The target is the ferredoxin component of the naphthalene 1,2-dioxygenase system from Gammaproteobacteria.

Target sequence: MSWIGVCDAEQVQEDFPYSGNIDGKEIGIYLIDGEYYALEDVCPHAYALLSQGFVEDGKVECPLHEAVFDVKTGQCLHGPGGRNLNRYPVRVYDNQIQITFIEENVA

Starting antibody Fv, with heavy and light chains each numbered sequentially: VH: QVQLVQSGAEVKKPGASVKVSCKASGYTFIDYNMHWVRQAPGQGLEWMGYIMLKRGRTKYAQNFQDRVTMTRDTSISTAYMELSRLRSDDTAVYYCARNNYDKGAFILVYWGQGTTVTVSS VL: DIVMSQSPSSLSASVGDRVTITCKSSQSLYLSAIKNHAVAWYQQKPGKSPKLLIYWADKLESGVPDRFSGSGSGTDFTLTISSLQPEDFATYYCQQYRQFVTFGQGTKLEIK

Here is the predicted structure of the unmutated complex.
């Protein structure tokens, strides 16, 4: 498990999530009640980045559609299709937001 | 035919507020976002924020966060932008602009004609 | 904040010329899920509102003449007019939408 640097902690604000491409994946970083969360950033319904939408009460709403996701769990709460978002472990180290990817286990 | 028709020019004094309207026609108003962009004389374009018209959700650019309010009245297909505590450097042409569903939320396809706001003492 | 730097600030060219305008972003605009870049180009004539020309770096907006094209990758993007026409004198703006919206400062194109 290796931690990958994403951004400075100050680049993540409650109303302004961070968005970046990390190791080929589109990742949004959110600050909710003093804690950081990392989710895939592309809305499953295409053409939108969730981090550019609306964050309120621990939820993010797609800027293009009515899709709503729980930021802490990645669970789809509302919207067509209903797919949950991938989420990633996150930590703060030396004032840097870092993430790690969950390895897929193939049987 | 998509049309965005904005309210007329305004002259204001420093410290006042201005409310610009943008009346939409030719499409289902609440299905799209409305963005606001301004342009000071001889200057470039500056994005101010957007409103999701169906639910009235707003996101403002950081430097306007404490002075701008974006609203809408869905019964008359009209979006509004209000800027308070005006300063002389708020003199600009203010545009409303709409995205297209198939292109994305932040690509500004249809534009109003602009509203000139002059702030002078 | 993603800064968009355009060059040149202005240029003068003749009808029929090939014109290029460049825009450089302070960070990559690439979106891997879309396999393209979050950059658009607008034309604005004096006294008029902006008009979308190009979106997603290289996609031509409906109704825009095919002498306009967009290209580039990463942080470096180009708008090209292959054969300049009299109606093309205008100011051109690039826009990033990787993180909300930032415009370049504009490039004024004057036609002789």
């Amino acid at each position: 498990m290796s931690w990958i640097g994403v951004c400075d902690a100050e680049q993540v604000q409650e109303d302004f999530p961070y968005s970046g491409n990390i190791d080929g994946k589109e990742i949004g970083i959110y600050l909710i009640d003093g804690e950081y969360y990392a989710l895939e950033d592309v809305c499953p319904h295409a053409y939108a980045l969730l981090s550019q939408g609306f964050v309120e009460d621990g939820k993010v709403e797609c800027p293009l559609h009515e899709a709503v996701f729980d930021v802490k769990t990645g669970q789809c709460l509302h919207g067509p299709g209903g797919r949950n978002l991938n989420r990633y472990p996150v930590r703060v180290y030396d004032n840097q937001i870092q993430i790690t990817f969950i390895e897929e286990n193939v049987a | 035919q998509v049309q965005l028709v904005q309210s007329g020019a305004e002259v204001k004094k420093p410290g006042a507020s201005v409310k610009v309207s943008c009346k939409a026609s030719g499409y289902t108003f609440i299905d799209y976002n409305m963005h606001w962009v301004r342009q000071a004389p001889g200057q470039g374009l500056e994005w101010m924020g957007y409103i999701m018209l169906k639910r009235g959700r707003t996101k403002y650019a950081q430097n306007f966060q404490d002075r701008v309010t974006m609203t809408r009245d869905t019964s008359i297909s009209t979006a509004y932008m209000e800027l308070s505590r005006l300063r002389s450097d708020d003199t600009a042409v203010y545009y409303c602009a709409r995205n297209n569903y198939d292109k994305g939320a932040f690509i500004l396809v249809y534009w109003g004609q602009g509203t000139t706001v002059t702030v002078s003492s | 904040d993603i800064v968009m730097s355009q060059s040149p600030s202005s240029l003068s060219a003749s009808v029929g010329d090939r014109v290029t305008i460049t825009c450089k972003s302070s960070q990559s605009l690439y979106l891997s899920a879309i396999k393209n870049h979050a950059v658009a180009w607008y034309q604005q004539k004096p006294g008029k509102s902006p008009k979308l020309l190009i979106y997603w770096a290289d996609k031509l907006e409906s109704g825009v003449p095919d002498r306009f094209s967009g290209s580039g990758s990463g942080t470096d993007f180009t708008l090209t007019i292959s054969s300049l026409q009299p109606e093309d004198f205008a100011t051109y703006y690039c826009q990033q939408y990787r993180q909300f919206v930032t415009f370049g400062q504009g490039t004024k194109l004057e036609i002789k």

Every structure and change in binding described here is predicted, not measured.

## Mutant 1

Q: What do heavy K59H, light L31I and light A33V do to the starting design?

A: Predicted binding is stronger, so this mutant becomes the template for further replacements. Heavy H59 gives up lysine's hydrogen bond to the target D15 backbone but lies against target F16 as well as F54, suggesting that a ring suits this aromatic patch. Light I31 and V33 still meet target L49 and V42, respectively. No single replacement can be credited.

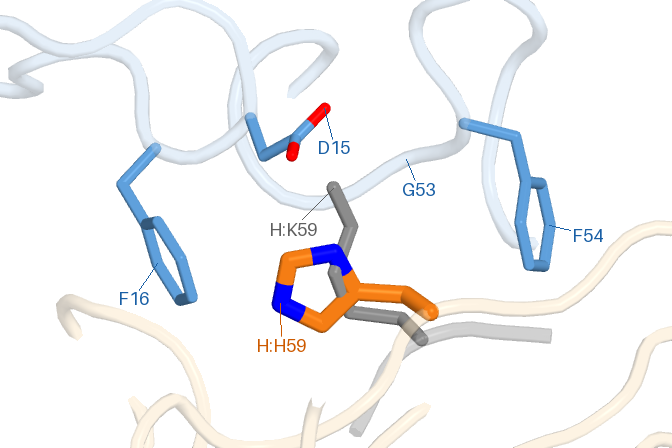
Heavy K59H, with the old side chain gray, the new one orange, and target D15, F16, G53 and F54 blue. Only one of the repeated predictions is pictured each time, with dashes for its possible hydrogen bonds; the discussion ignores those that don't recur across predictions.

## Mutant 2

Q: How do heavy Y50V and light V33I fare?

A: They weaken predicted binding. Heavy V50 still touches target F54 but lacks tyrosine's contact with P63 and its hydrogen bond to the Q52 backbone. Light I33 stays against target V42, so the shortened heavy side chain is the likelier cause.

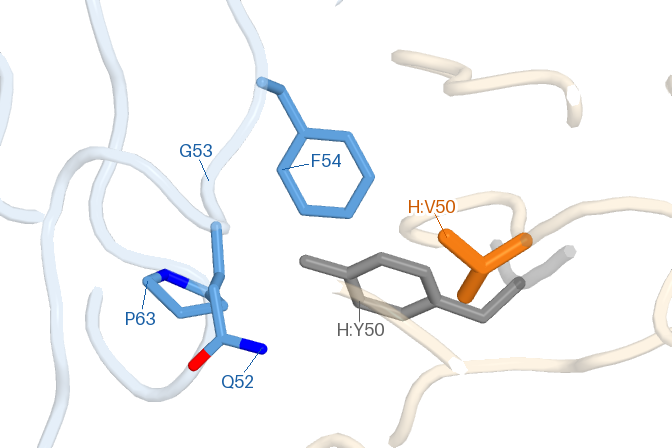
Heavy Y50V beside target Q52, F54 and P63.

## Mutant 3

Q: What follows from heavy K54N, light R98T and light Q99T?

A: Predicted binding is far weaker. In the template, heavy K54 and light R98 form salt bridges with target E66 and E26, respectively, while light R98 and Q99 hydrogen-bond to target S19. Removing positive charges opposite acidic residues may hurt, but the mutant cannot be placed reliably, so its contacts are unknown.

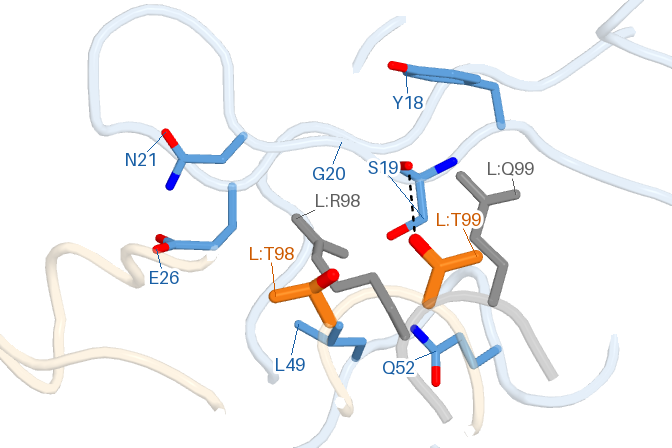
Light R98T and Q99T near target S19, E26 and Q52.

## Mutant 4

Q: What happens with heavy T58E and light S32M?

A: The pair gives weaker predicted binding. Light M32 keeps a backbone hydrogen bond to target E26 but lacks the hydroxyl through which serine bonded to N21 and E26. That loss probably matters more than heavy position 58, which only grazes target F54 with either residue.

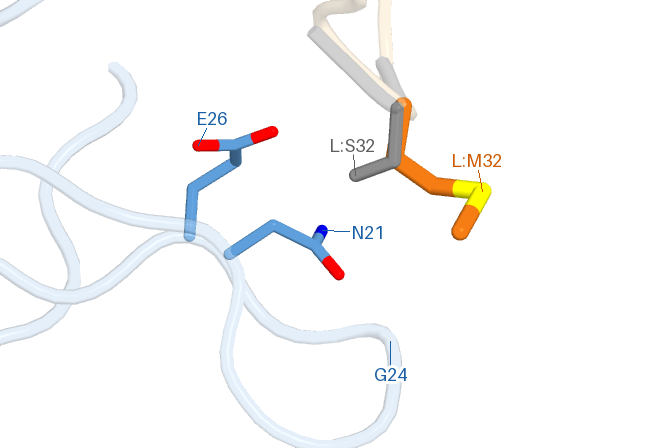
Light S32M with target N21, G24 and E26.

## Mutant 5

Q: What about heavy T58Y with light F100H?

A: Binding is predicted to be much weaker. Light H100 rests against target F16, whereas phenylalanine lay against Q52. Hydrogen bonds from heavy Q65 to target D15 and from light Q99 to target S19 also vanish. Heavy Y58 remains peripheral, so the more polar ring at light 100 may be unsettling its neighbours.

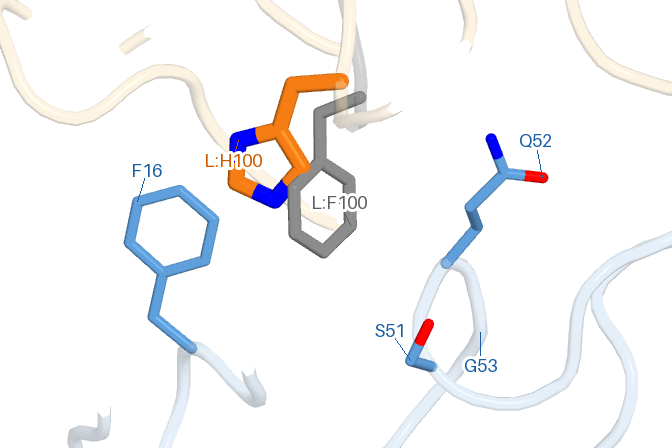
Light F100H among target F16, S51, Q52 and G53.

## Mutant 6

Q: How do heavy M52K and heavy K103D compare with the template?

A: Predicted binding is stronger, and both are carried forward. Heavy K52 keeps methionine's contact with target F54 and adds a salt bridge to E61 and hydrogen bonds to the C62 and H65 backbones. Lysine's greasy stem and charged tip seem well matched to this spot. Heavy 103 has no lasting target contact before or after, though its contribution is not isolated.

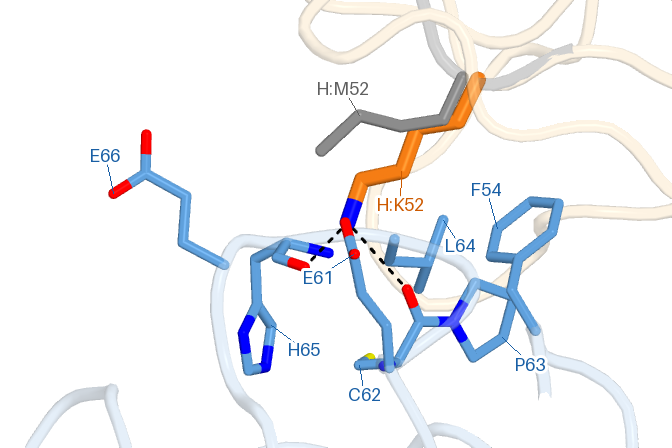
Heavy M52K with target F54, E61, C62 and H65.

## Mutant 7

Q: What does heavy Y101V do?

A: Predicted binding is about the same, and the template keeps tyrosine. Either residue merely brushes target L64, which may explain the tolerance.

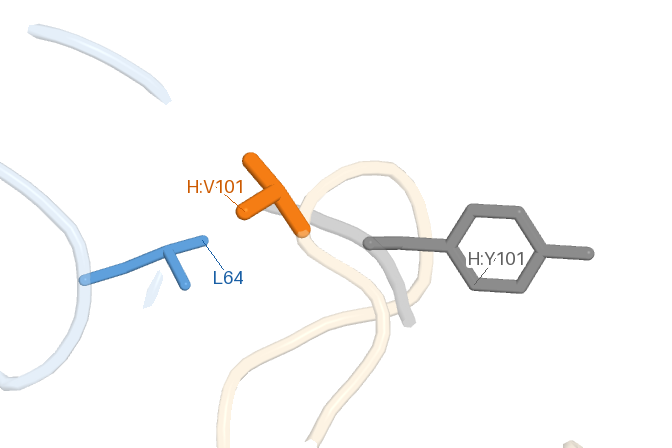
Heavy Y101V beside target L64.

## Mutant 8

Q: What is the effect of light R98S?

A: It makes predicted binding weaker. The backbone hydrogen bond to target Q52 survives, but the salt bridge to E26, hydrogen bond to S19 and contact with G20 are gone. Arginine's reach and charge appear useful here.

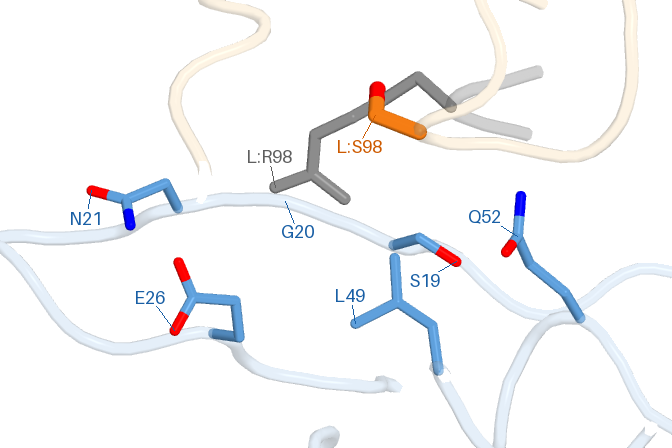
Light R98S with target S19, G20, E26 and Q52.

## Mutant 9

Q: What comes of heavy D103Y, light V33A and light F100P?

A: Much weaker binding is predicted. Light P100 loses phenylalanine's packing against target F16 and scarcely reaches Q52, while light A33 keeps target V42 but loses Y47. Heavy 103 still makes no stable contact, so the smaller light-chain side chains are the likely cause.

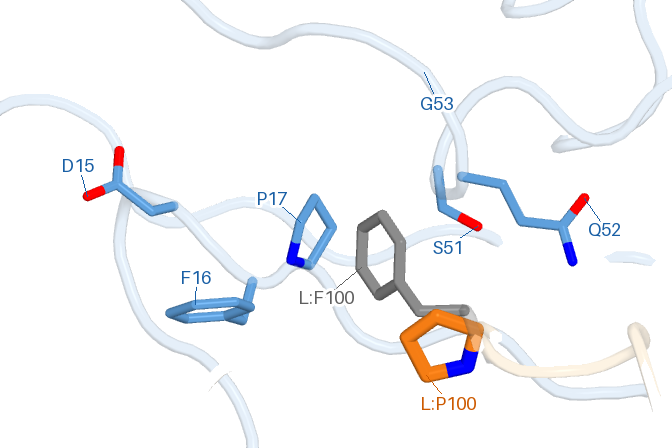
Light F100P near target F16, P17 and Q52.

## Mutant 10

Q: How does the template respond to heavy N33F and light Q99N?

A: Its predicted binding becomes far weaker. Heavy F33 lies against target P63 and L64 but cannot make asparagine's hydrogen bond to the P63 backbone. The shorter light N99 loses the bond to the target S19 backbone, and heavy K54 loses its salt bridge to target E66. The added packing apparently cannot repay these polar losses.

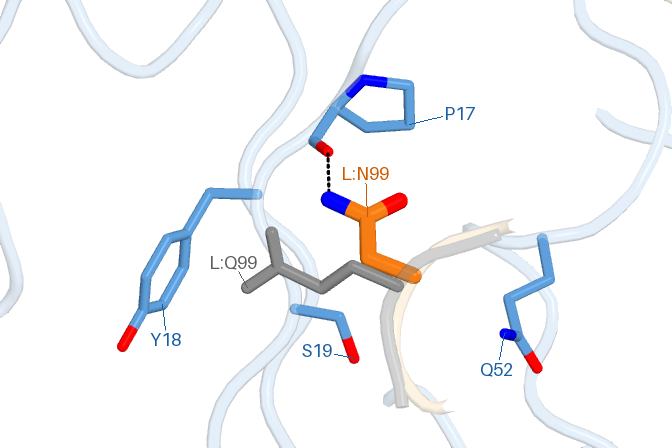
Light Q99N with target P17, S19 and Q52.

## Mutant 11

Q: What happens with heavy A105W?

A: Predicted binding is stronger, and the replacement joins the template. Alanine touched target P63 and L64, whereas tryptophan reaches Y47 and L49 and hydrogen-bonds to the Y47 backbone. Its broad ring and donor group seem to outweigh the lost contact between heavy Y50 and target P63 and the lost salt bridge between heavy K54 and target E66.

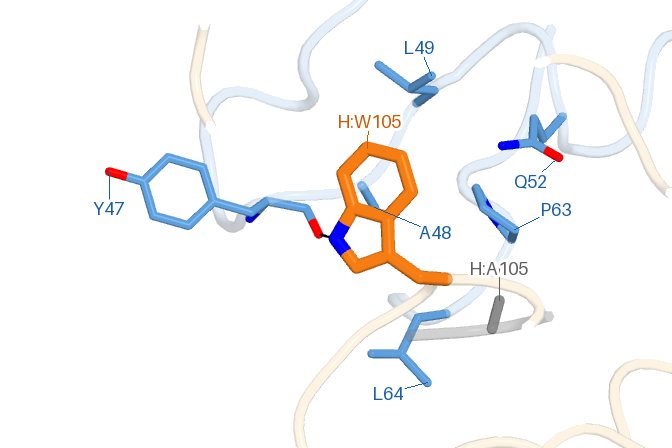
Heavy A105W among target Y47, L49, P63 and L64.

## Mutant 12

Q: What do heavy R55Y, light I31N and light F100D do together?

A: They greatly weaken predicted binding. In the template, heavy R55 pairs with target E61, light F100 nestles against target F16, P17 and Q52, and light I31 makes only glancing contact. Losing a cation and burying an acid could both be costly, but the modelled complex is too uncertain to tell.

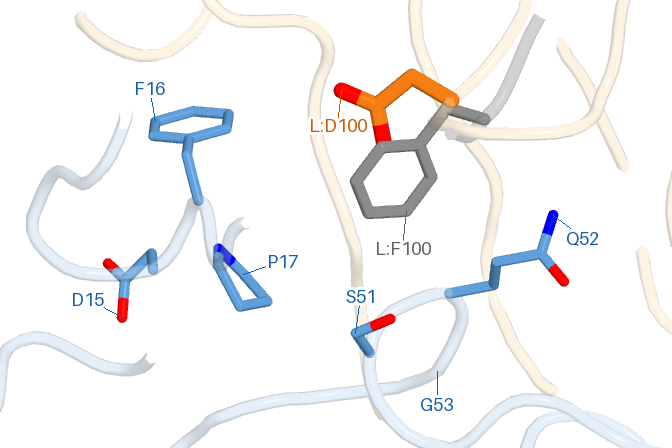
Light F100D near target D15, F16, P17 and Q52.

## Mutant 13

Q: How do heavy R55H, heavy G104V and light Y97F fare?

A: Predicted binding comes out weaker. Heavy H55 hydrogen-bonds to target E66 but forfeits arginine's salt bridge to E61, a plausible cause. Heavy V104 fits against target A48, P63 and L64, which glycine hardly touched, yet heavy F106 loses target P63. Light F97 retains the backbone hydrogen bond to target Q52.

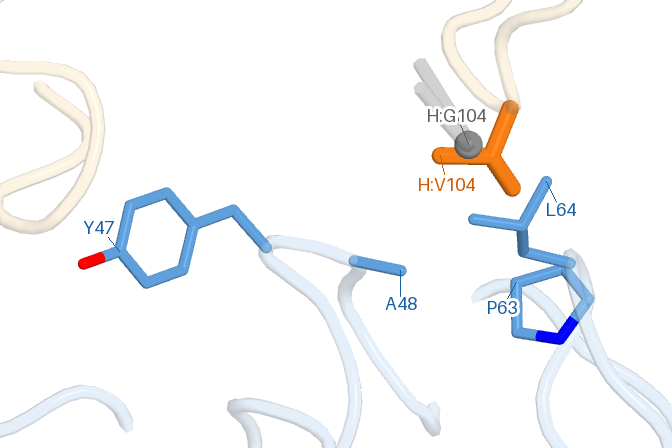
Heavy G104V with target A48, P63 and L64.

## Mutant 14

Q: What about light Q99S?

A: Predicted binding is essentially unchanged, and glutamine stays. Serine loses a hydrogen bond to the target P17 backbone and only skims P17 and Q52, so that bond seems to contribute little.

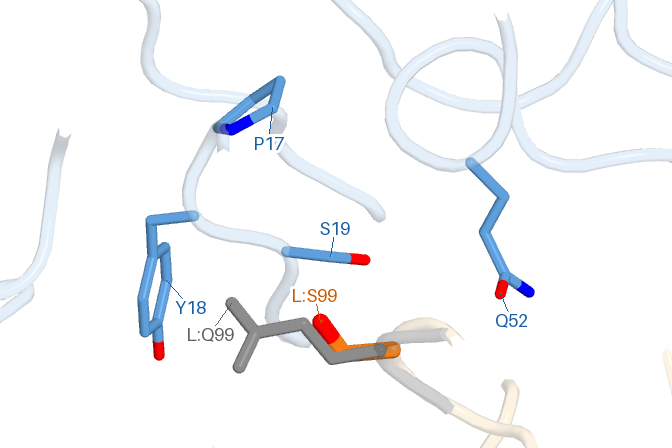
Light Q99S beside target P17, S19 and Q52.

## Mutant 15

Q: What results from heavy F106P, light I31R and light I34V?

A: The result is far weaker predicted binding. Heavy P106 abandons the ring's contacts with target Q52 and P63, and hydrogen bonds from heavy W105 to target Y47 and light Y97 to target Q52 disappear, perhaps because proline reshapes the loop. Light R31 gains a salt bridge to target E26 and a hydrogen bond to S19 without rescuing the mutant. Light V34 loses only a faint touch on target Y47.

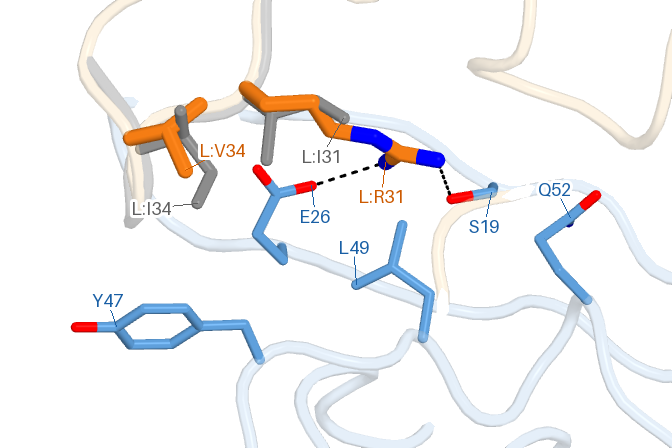
Light I31R and I34V near target S19, E26, Y47 and L49.

## Mutant 16

Q: What is the effect of heavy K52V with light R98T?

A: Binding is predicted to weaken. Heavy V52 still meets target F54 but loses the salt bridge to E61 and the bonds to the C62 and H65 backbones. Light T98 bonds to target S19 and Q52 through its backbone but has no charge to pair with E26. Both positions seem to favor long, positive side chains.

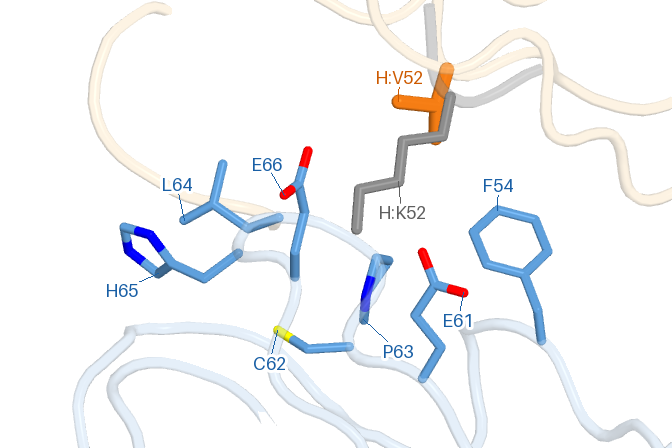
Heavy K52V with target F54, E61, C62 and H65.

## Mutant 17

Q: What does light F100N do?

A: Predicted binding is much weaker. Phenylalanine sat against target F16, P17 and Q52, while asparagine only grazes Q52. Farther away, heavy K52 loses its salt bridge to target E61 and heavy N33 its bond to target P63. As this replacement stands alone, it suggests that the ring helps seat the whole interface.

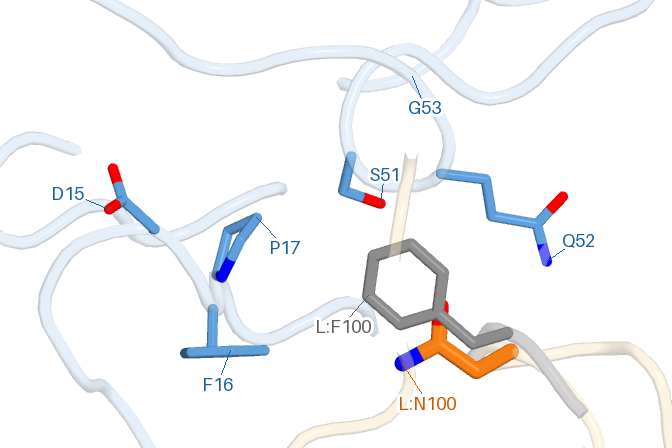
Light F100N among target F16, P17 and Q52.

## The resulting design

The best design is mutant 11, whose predicted binding is far stronger than that of the start, with a confidently modelled interface. It carries heavy M52K, K59H, K103D and A105W, and light L31I and A33V.

Final sequence: VH: QVQLVQSGAEVKKPGASVKVSCKASGYTFIDYNMHWVRQAPGQGLEWMGYIKLKRGRTHYAQNFQDRVTMTRDTSISTAYMELSRLRSDDTAVYYCARNNYDDGWFILVYWGQGTTVTVSS VL: DIVMSQSPSSLSASVGDRVTITCKSSQSLYISVIKNHAVAWYQQKPGKSPKLLIYWADKLESGVPDRFSGSGSGTDFTLTISSLQPEDFATYYCQQYRQFVTFGQGTKLEIK

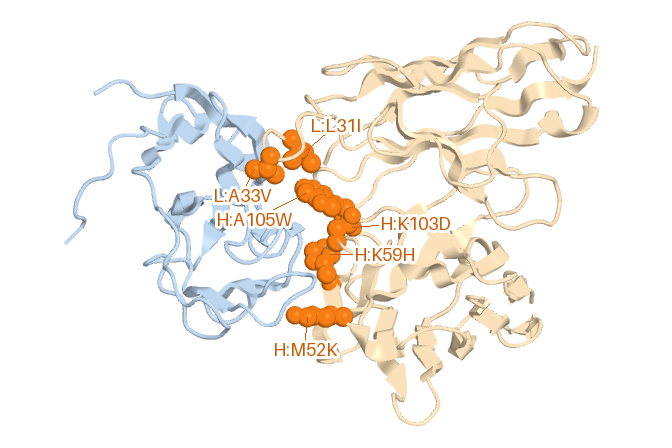
The whole final complex, with the target pale blue, the binder pale orange and side chains that differ from the start as orange spheres.

## What this target wants

The predictions favor long, positive side chains opposite the target's glutamates: heavy K52 and R55 at target E61, and light R98 at target E26. Heavy R57, never varied, also pairs with target E56 and E61.

They also favor large aromatic residues. The clearest cases are light F100 against target F16, P17 and Q52, and heavy W105 against target Y47 and L49. Combined replacements lend less direct support to rings at heavy 50, 59 and 106, and to small hydrogen-bonding residues at heavy 33 and light 32. Heavy 101 tolerates valine, and light 99 tolerates serine.

The predictions argue against polar residues or proline at light 100, proline at heavy 106, and removing the charges that face target E26 and E61. New contacts elsewhere do not make up for such losses in these mutants.